# A nanobody on the helices of a CopG domain protein

The surface this binder covered was mostly helical, with a rim of glutamates, a few basic residues and several hydrophobic patches. It belonged to a ribbon-helix-helix CopG domain-containing protein from Euryarchaeota.

Target sequence: MRHRIHANYIGDQMKAETITARVPEDLLREIEEIGEVEEIDRTEVVKRLLSSAAKHWKVERALQLLRDGKVTLRRAARIAEVTYVEMLDLSSQMDIAIKMEPEDVIKDLEG

Starting nanobody: QVQLVESGGGLVQPGRSLRLSCAASGYLISLYDMAWYRQAPGKQRELVASIRDDGITNYADSVKGRFTISRDNGKNTVYLQMNSLKPEDTAVYYCNVLGLGYWGQGTQVTVSS

Structure prediction before any mutation:
């Protein structure tokens, strides 16, 4: 287990793992362009792009599970790592029928 | 269906301004770094401006001081304000999530006397 107290000066090196991939020259040029415009180095560009892609993948997976009726809206929000309101907005944009929780139904009937 | 729809382009004289809009669906733009790109005839697509999810903006040197990227998360829309337009700015302009490869039709900007 990594030591979080030391993250400020040792932890960055000790918390990180290296991955290696060969990329086409066109993709490398895009990465370098982003680095130039955003004034960050190549490694930081790659980390941001991977993080963005992973976030997108989680959102798409949560939407698919929600569409298939396999999860509630609250569980979909946890899977996508977004707020409940954000997940509701996403499902509305994609015309996904929302599976209501029993507590919400009971409150409406009693109301 | 994920969609990004650009609009607001047109034919303008040098020195004039245009404001481009990019309406998103299937994304919450607040979660991502958003960007404007452009592609002039016979050239490769280039990154023009970006806005991070924390609001920090960045610009290509060729447009610094003239272009401003912004977003309205409530409308799920990204904007590009283009002032002091030059013939060199003539291109099709595209918005996108920074680094993702989904491209729409774009919106044509033509700067000519």
């Amino acid at each position: 287990m990594r030591h979080r107290i030391h993250a400020n000066y040792i932890g960055d090196q000790m918390k990180a793992e290296t991955i290696t991939a060969r990329v086409p020259e066109d993709l490398l040029r895009e990465i370098e362009e982003i680095g130039e415009v955003e004034e960050i180095d190549r490694t930081e560009v790659v980390k941001r792009l991977l993080s963005s892609a992973a976030k997108h993948w989680k959102v798409e997976r949560a939407l698919q599970l929600l569409r298939d009726g396999k999860v509630t809206l609250r569980r979909a929000a946890r899977i996508a790592e977004v707020t409940y309101v954000e997940m509701l907005d996403l499902s509305s944009q994609m015309d996904i029928a929302i599976k209501m929780e029993p507590e919400d139904v009971i409150k409406d009937l009693e109301g | 269906q994920v969609q990004l729809v650009e609009s607001g382009g047109g034919l303008v004289q040098p020195g004039r301004s245009l404001r481009l809009s990019c309406a998103a669906s299937g994304y919450l733009i607040s979660l991502y770094d958003m960007a404007w790109y452009r592609q002039a005839p016979g050239k490769q697509r280039e990154l023009v401006a970006s806005i991070r999810d924390d609001g920090i903006t960045n610009y290509a040197d060729s447009v610094k001081g003239r272009f401003t990227i912004s977003r309205d998360n409530g409308k799920n829309t990204v904007y590009l304000q283009m002032n002091s337009l030059k013939p060199e700015d003539t291109a099709v302009y595209y918005c996108n999530v920074l680094g993702l490869g989904y491209w729409g039709q774009g919106t044509q900007v033509t700067v000519s006397s």

The structures and effects on binding here were all a prediction model's presumably reasonable guesses, and none was measured. Residues are numbered sequentially along each chain, without an antibody numbering scheme.

At the start, the binder's CDR1 lay along target K55, H56 and the stretch from V82 to Q93. Its CDR2, CDR3 and framework L47 met the helix carrying target E33, I34, V37 and E38. Each step edited the best design so far and was compared with it.

## CDR1 and the contacts along I34 to E38

The first step, L28F with Y32R, was predicted to weaken binding. In CDR1, leucine 28 had rested on target E86, D89 and L90, and tyrosine 32 on K55 and H56. The pose shifted: the phenylalanine lay against L63, L90, Q93 and M94, and the arginine hydrogen-bonded to S52 and H56. Backbone hydrogen bonds to target Q93 and K55 were lost, perhaps outweighing the gains.

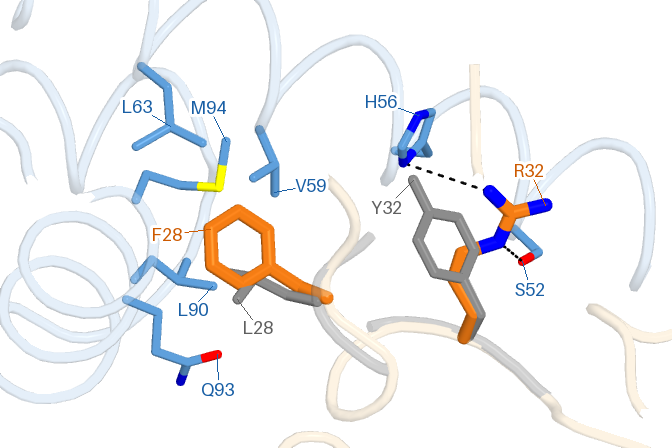
L28F and Y32R near target S52, H56, L90 and M94, with the old binder laid onto the new pose, old side chains gray, new ones orange and target residues blue. Each close-up shows one of several predicted models, with close polar atoms joined by dashes; the text counts only contacts that most of the models share.

L98V, in CDR3, was expected to hurt. The leucine had packed against target I34, whereas valine only grazed I34, L49 and S52. Although contacts changed elsewhere too, the shorter side chain probably lacked the reach for this hydrophobic patch.

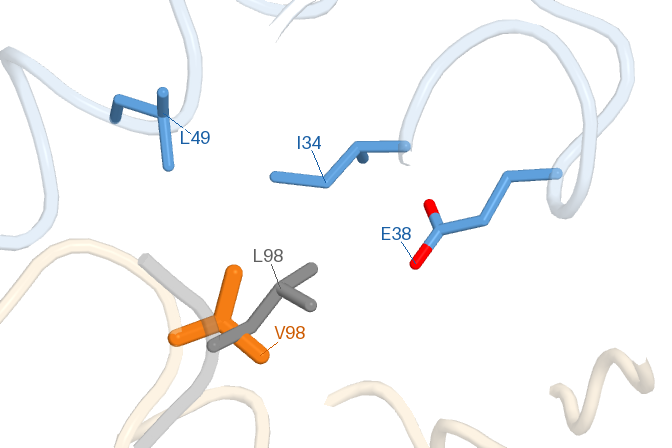
L98V beside target I34, E38 and L49.

Pairing L28M with Y32H was predicted to weaken binding greatly. The model could not place this variant reliably, so there were no new contacts to compare with the old packing on target L90 and H56.

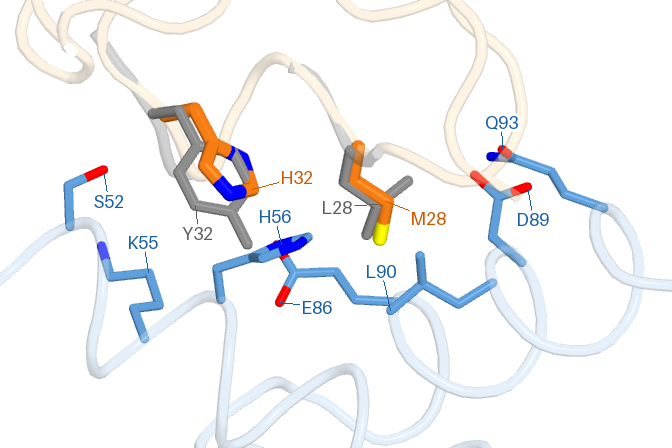
L28M and Y32H laid onto the earlier pose, near target K55, H56, E86 and L90.

For L28F with Y32M, the prediction was much weaker binding. The pose was again uncertain. Losing the tyrosine ring against target K55 and H56 may have mattered, but position 28 had changed with it every time.

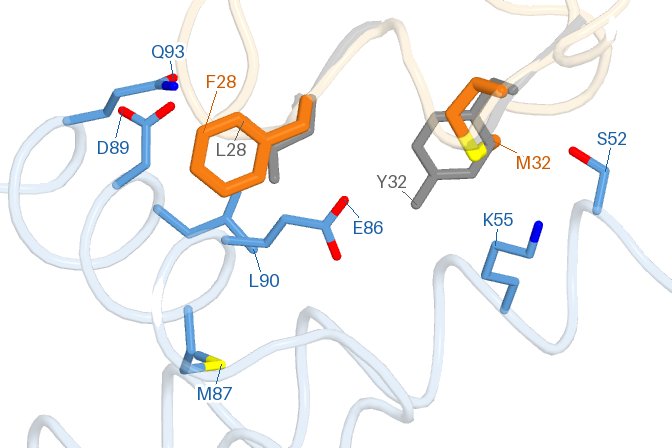
L28F and Y32M laid onto the earlier pose, near target S52, K55, E86 and L90.

N58L and L98V together were expected to hurt badly. CDR2's asparagine 58 had lain against target V37 and E38, and leucine removed its polar amide. No dependable pose emerged, and since L98V was already unfavorable alone, the share due to N58L was unclear.

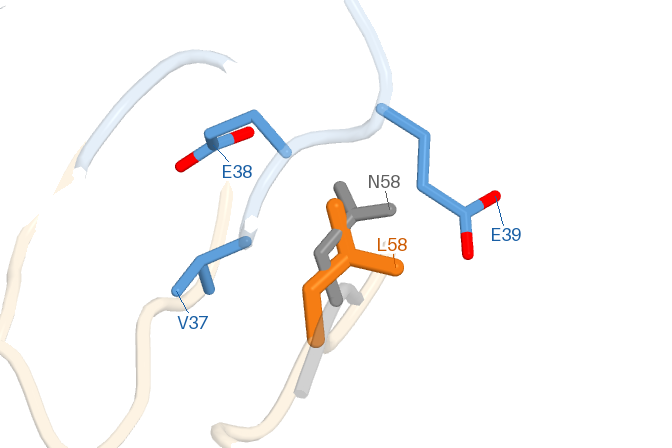
N58L beside target V37, E38 and E39.

## Around H56, Q93 and E38

L100F, in CDR3, was predicted to strengthen binding. The leucine had made no consistent contact, but phenylalanine settled against target H56. A flat aromatic ring plausibly suited the histidine's own ring. This variant became the best design so far.

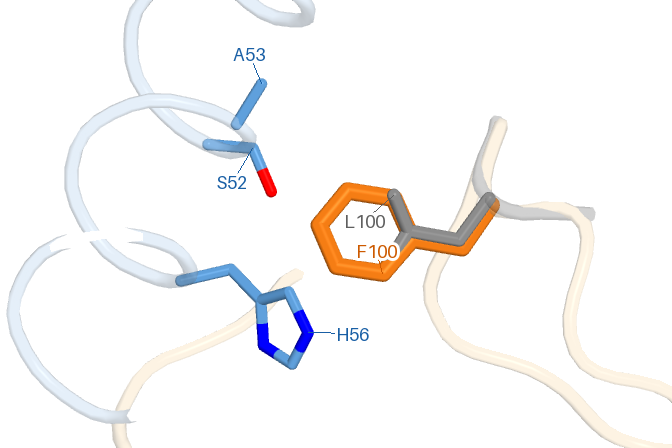
L100F beside target S52, A53 and H56.

G26Y was expected to make little difference. This CDR1 position kept its backbone hydrogen bond to target Q93 and added packing on Q93 and M94, while binder Y27 gained a backbone bond to Q93. The contacts did not explain the lack of benefit, and glycine stayed.

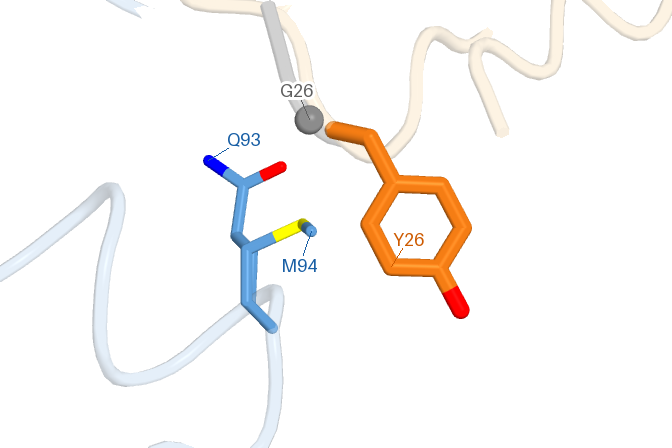
G26Y beside target Q93 and M94.

The next step combined N58L with L98G and was predicted to weaken binding sharply. No trustworthy pose was found. Glycine removed the side chain that had reached target I34, consistent with a need for length there, though N58L could also have contributed.

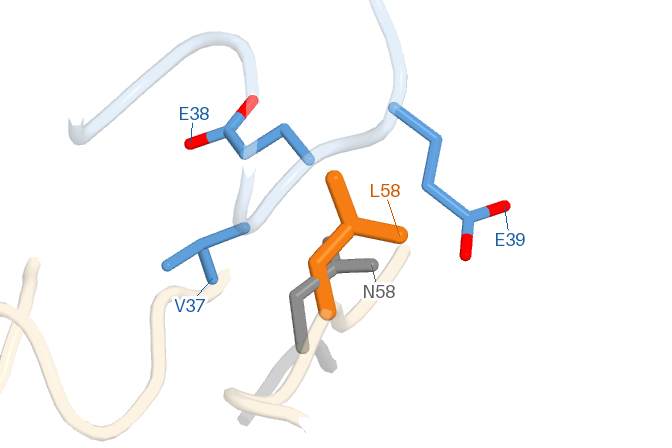
N58L beside target V37, E38 and E39.

Y32W with S50G was expected to hurt considerably. Tryptophan kept the tyrosine's packing on target K55 and H56 and also lay on S52. In CDR2, however, glycine gave up the serine's hydrogen bond to target E38, and binder E46 came close to the like charge of target E33. Either change might have been costly.

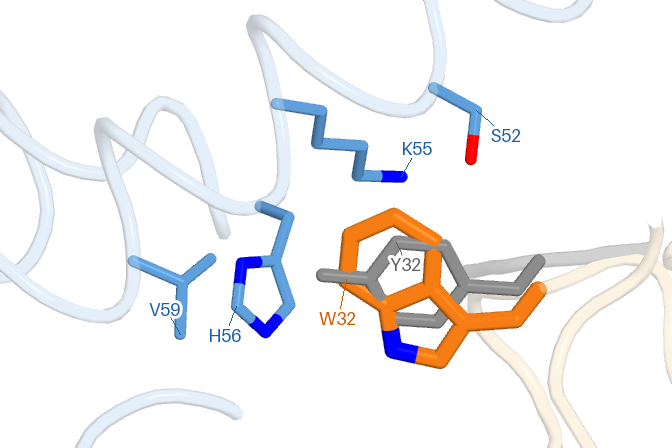
Y32W among target S52, K55, H56 and V59.

## The charges at E86 and R48

L28I with S30R, both in CDR1, was expected to help. Isoleucine kept the leucine's packing on target E86 and L90 and traded D89 for V82. Serine 30 had only brushed E86, whereas the long, positive arginine formed a salt bridge with it. Binder D53 also gained a bridge to target R48. Charge pairing was a plausible reason, though neither edit was tried alone. Both were carried forward.

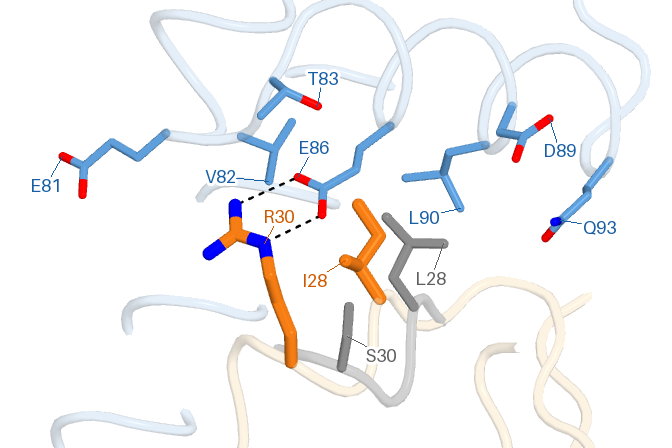
L28I and S30R near target V82, E86, D89 and L90.

With R52G, in CDR2, binding was predicted to weaken. The arginine had packed on target R48 despite their shared positive charge. Glycine made no lasting contact, and binder D53 lost its bridge to R48 while binder Y32 left target S52. The arginine's packing and support of its neighbors apparently outweighed any repulsion.

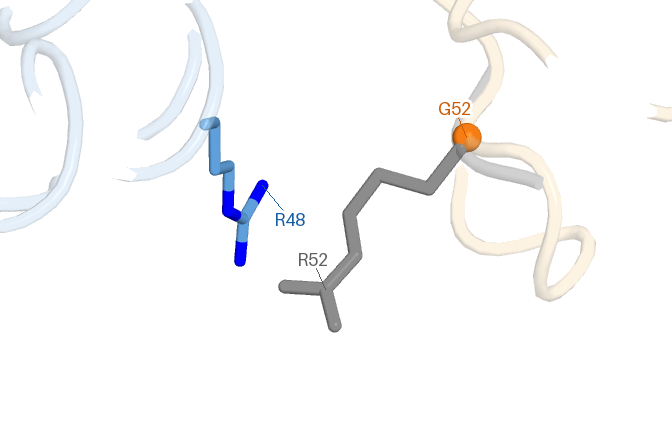
R52G beside target R48.

## Along E38, S52 and H56

S50H with F100Y was predicted to weaken binding substantially. Histidine retained the serine's hydrogen bond to target E38 and added packing there. Phenylalanine 100 had by then been touching target S52 and H56, while tyrosine held only H56. These modest changes did not readily explain so large a loss.

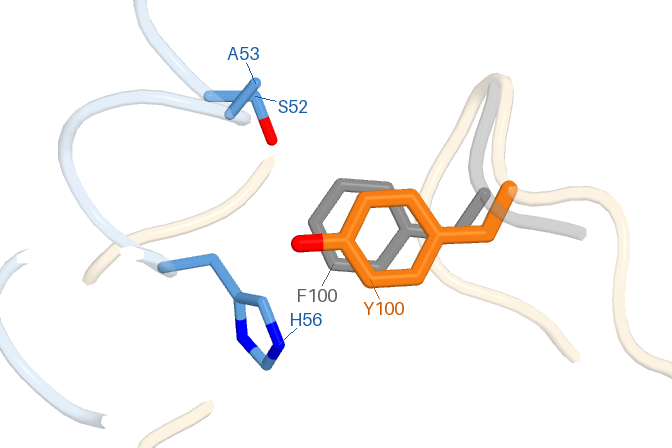
F100Y beside target S52, A53 and H56.

S50R with F100Y was expected to hurt a great deal. Arginine replaced the hydrogen bond to target E38 with a salt bridge, but also approached positive R48. Tyrosine 100 lost regular contact with the target, and binder L47 lost its backbone bond and packing with target E33. A bulky residue at 50 may have crowded the site, although F100Y was common to both steps.

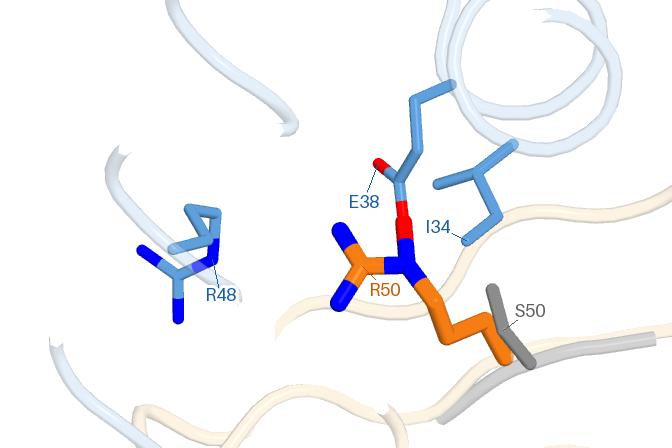
S50R among target I34, E38 and R48.

Y59R in CDR2 and G99N in CDR3 gave a prediction of far weaker binding. Position 59 only skimmed target V37, before and after. Asparagine 99 turned the glycine's glancing contacts into packing on target L49 and S52, with a hydrogen bond to S52, while binder Y32 lost S52. The contacts offered no clear reason for a drop this size.

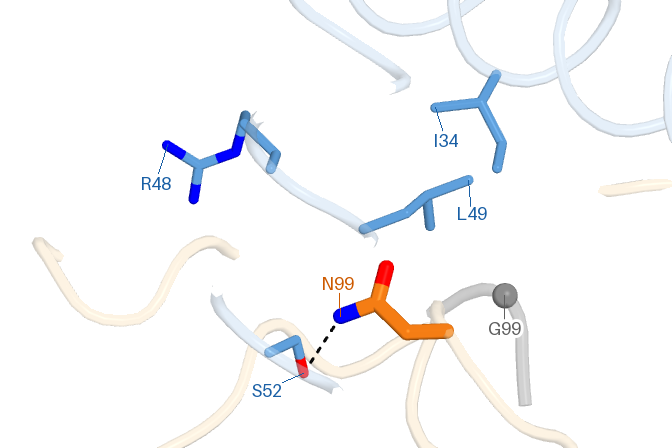
G99N among target I34, R48, L49 and S52.

## CDR1 and its neighbors, from K55 to L90

Y27E with R30F was expected to hurt severely. Tyrosine 27 had been only loosely touching target H56 and L90, while arginine 30 had paired with E86. The variant had no reliable pose. Removing that salt bridge and adding a negative charge to a loop facing acidic residues were both plausible causes.

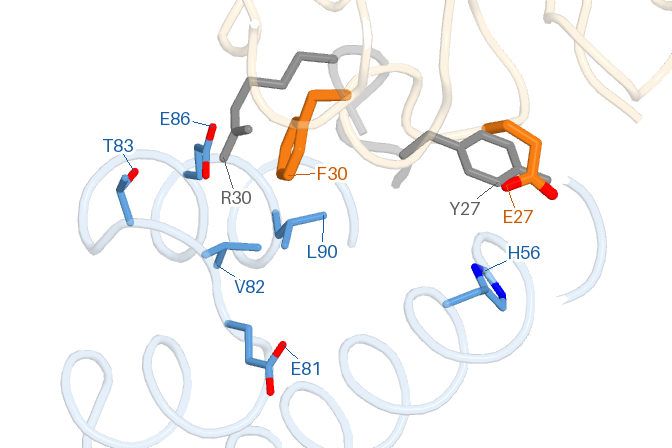
R30F and Y27E near target H56, V82, E86 and L90.

I28K with D53N was predicted to weaken binding greatly. Lysine put a charge where isoleucine had packed on target V82, E86 and L90, and asparagine removed the charge that CDR2 had paired with target R48 and K55. The model could not settle on a pose, and either edit might have been responsible.

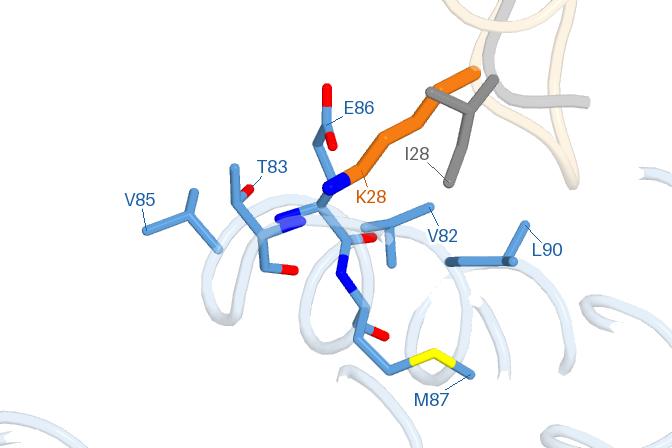
I28K laid onto the earlier pose, near target V82, E86 and L90.

On its own, L31W was expected to hurt badly. The leucine had made a backbone hydrogen bond to target K55 and packed on V82. Tryptophan spread across K55, V59, V82, E86 and L90 and hydrogen-bonded to E86, but the backbone bond was gone. Binder I28, Y32 and D53 lost their contacts with target V82, S52 and R48, respectively, suggesting that the large ring displaced its neighbors.

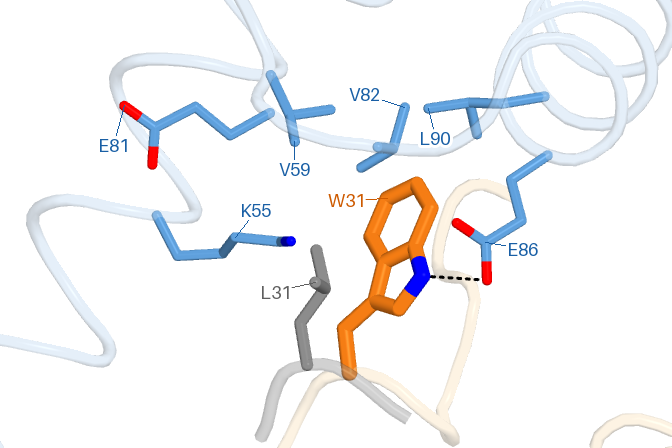
L31W among target K55, V59, V82, E86 and L90.

Weaker binding was predicted for Y27K with S50P. Lysine, like the tyrosine, hardly reached target H56 and L90. Proline packed on target V37 and E38 but could not donate the serine's hydrogen bond. Binder Y32 and F100 also left target S52, and D53 lost target R48, so the cost may have been spread over several loops.

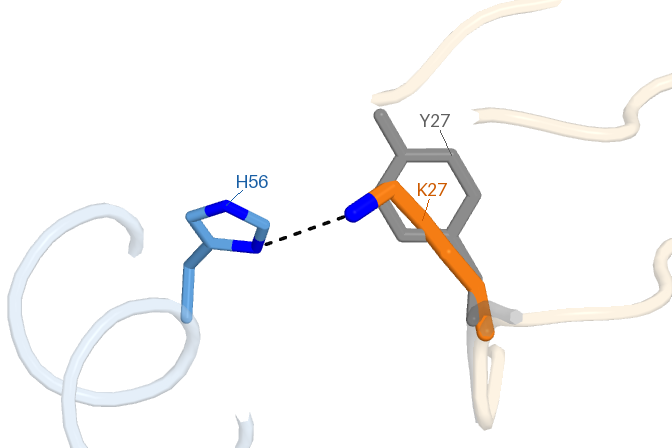
Y27K beside target H56.

Y27W with G101H was predicted to strengthen binding. Tryptophan packed on target H56, which the tyrosine had only grazed. In CDR3, glycine 101 had lacked a stable contact, while histidine packed on target E30 and hydrogen-bonded to it. Binder F100 also gained target A53, and Y102 a hydrogen bond to H56. Both edits seemed to fill underused space, though their effects could not be separated, and both were kept.

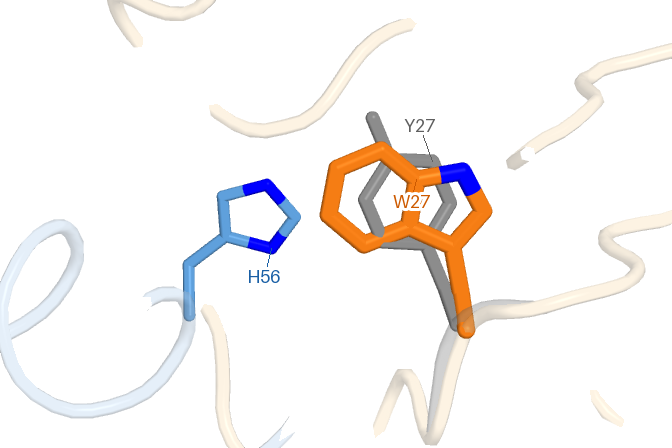
Y27W beside target H56.

## The whole interface

That variant was the best overall. It carried Y27W, L28I, S30R, L100F and G101H, had a confidently modelled interface, and was predicted to bind far more strongly than the starting nanobody.

Final sequence: QVQLVESGGGLVQPGRSLRLSCAASGWIIRLYDMAWYRQAPGKQRELVASIRDDGITNYADSVKGRFTISRDNGKNTVYLQMNSLKPEDTAVYYCNVLGFHYWGQGTQVTVSS

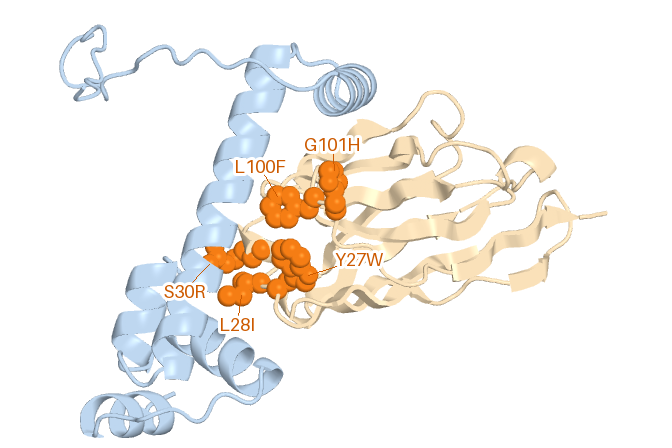
The final complex, with the target pale blue, the binder pale orange and side chains that differ from the start as orange spheres.

The predictions favored aromatic rings around target H56, supplied by binder W27, Y32 and F100, with a hydrogen bond from Y102. They favored medium-sized aliphatic side chains on the hydrophobic patches: binder I28 and L31 at target V82, and L47 and L98 at target I34. Backbone hydrogen bonds from binder G26, L31 and L47 held target Q93, K55 and E33.

Charged target residues were met by complementary partners. Binder R30 paired with target E86, and K64 with E39. Binder D33 and D53 paired with target R48, and D53 also with K55. Binder S50 and H101 hydrogen-bonded to target E38 and E30, while N58 lay on V37 and E38.

The predictions most clearly disfavored shortening binder L98, enlarging L31 to tryptophan and stripping R52 to glycine. Every replacement of binder Y32, S50 or N58 also fared worse, though always alongside another edit. Overall, they favored new contacts from underused positions, provided the existing backbone bonds and salt bridges stayed in place.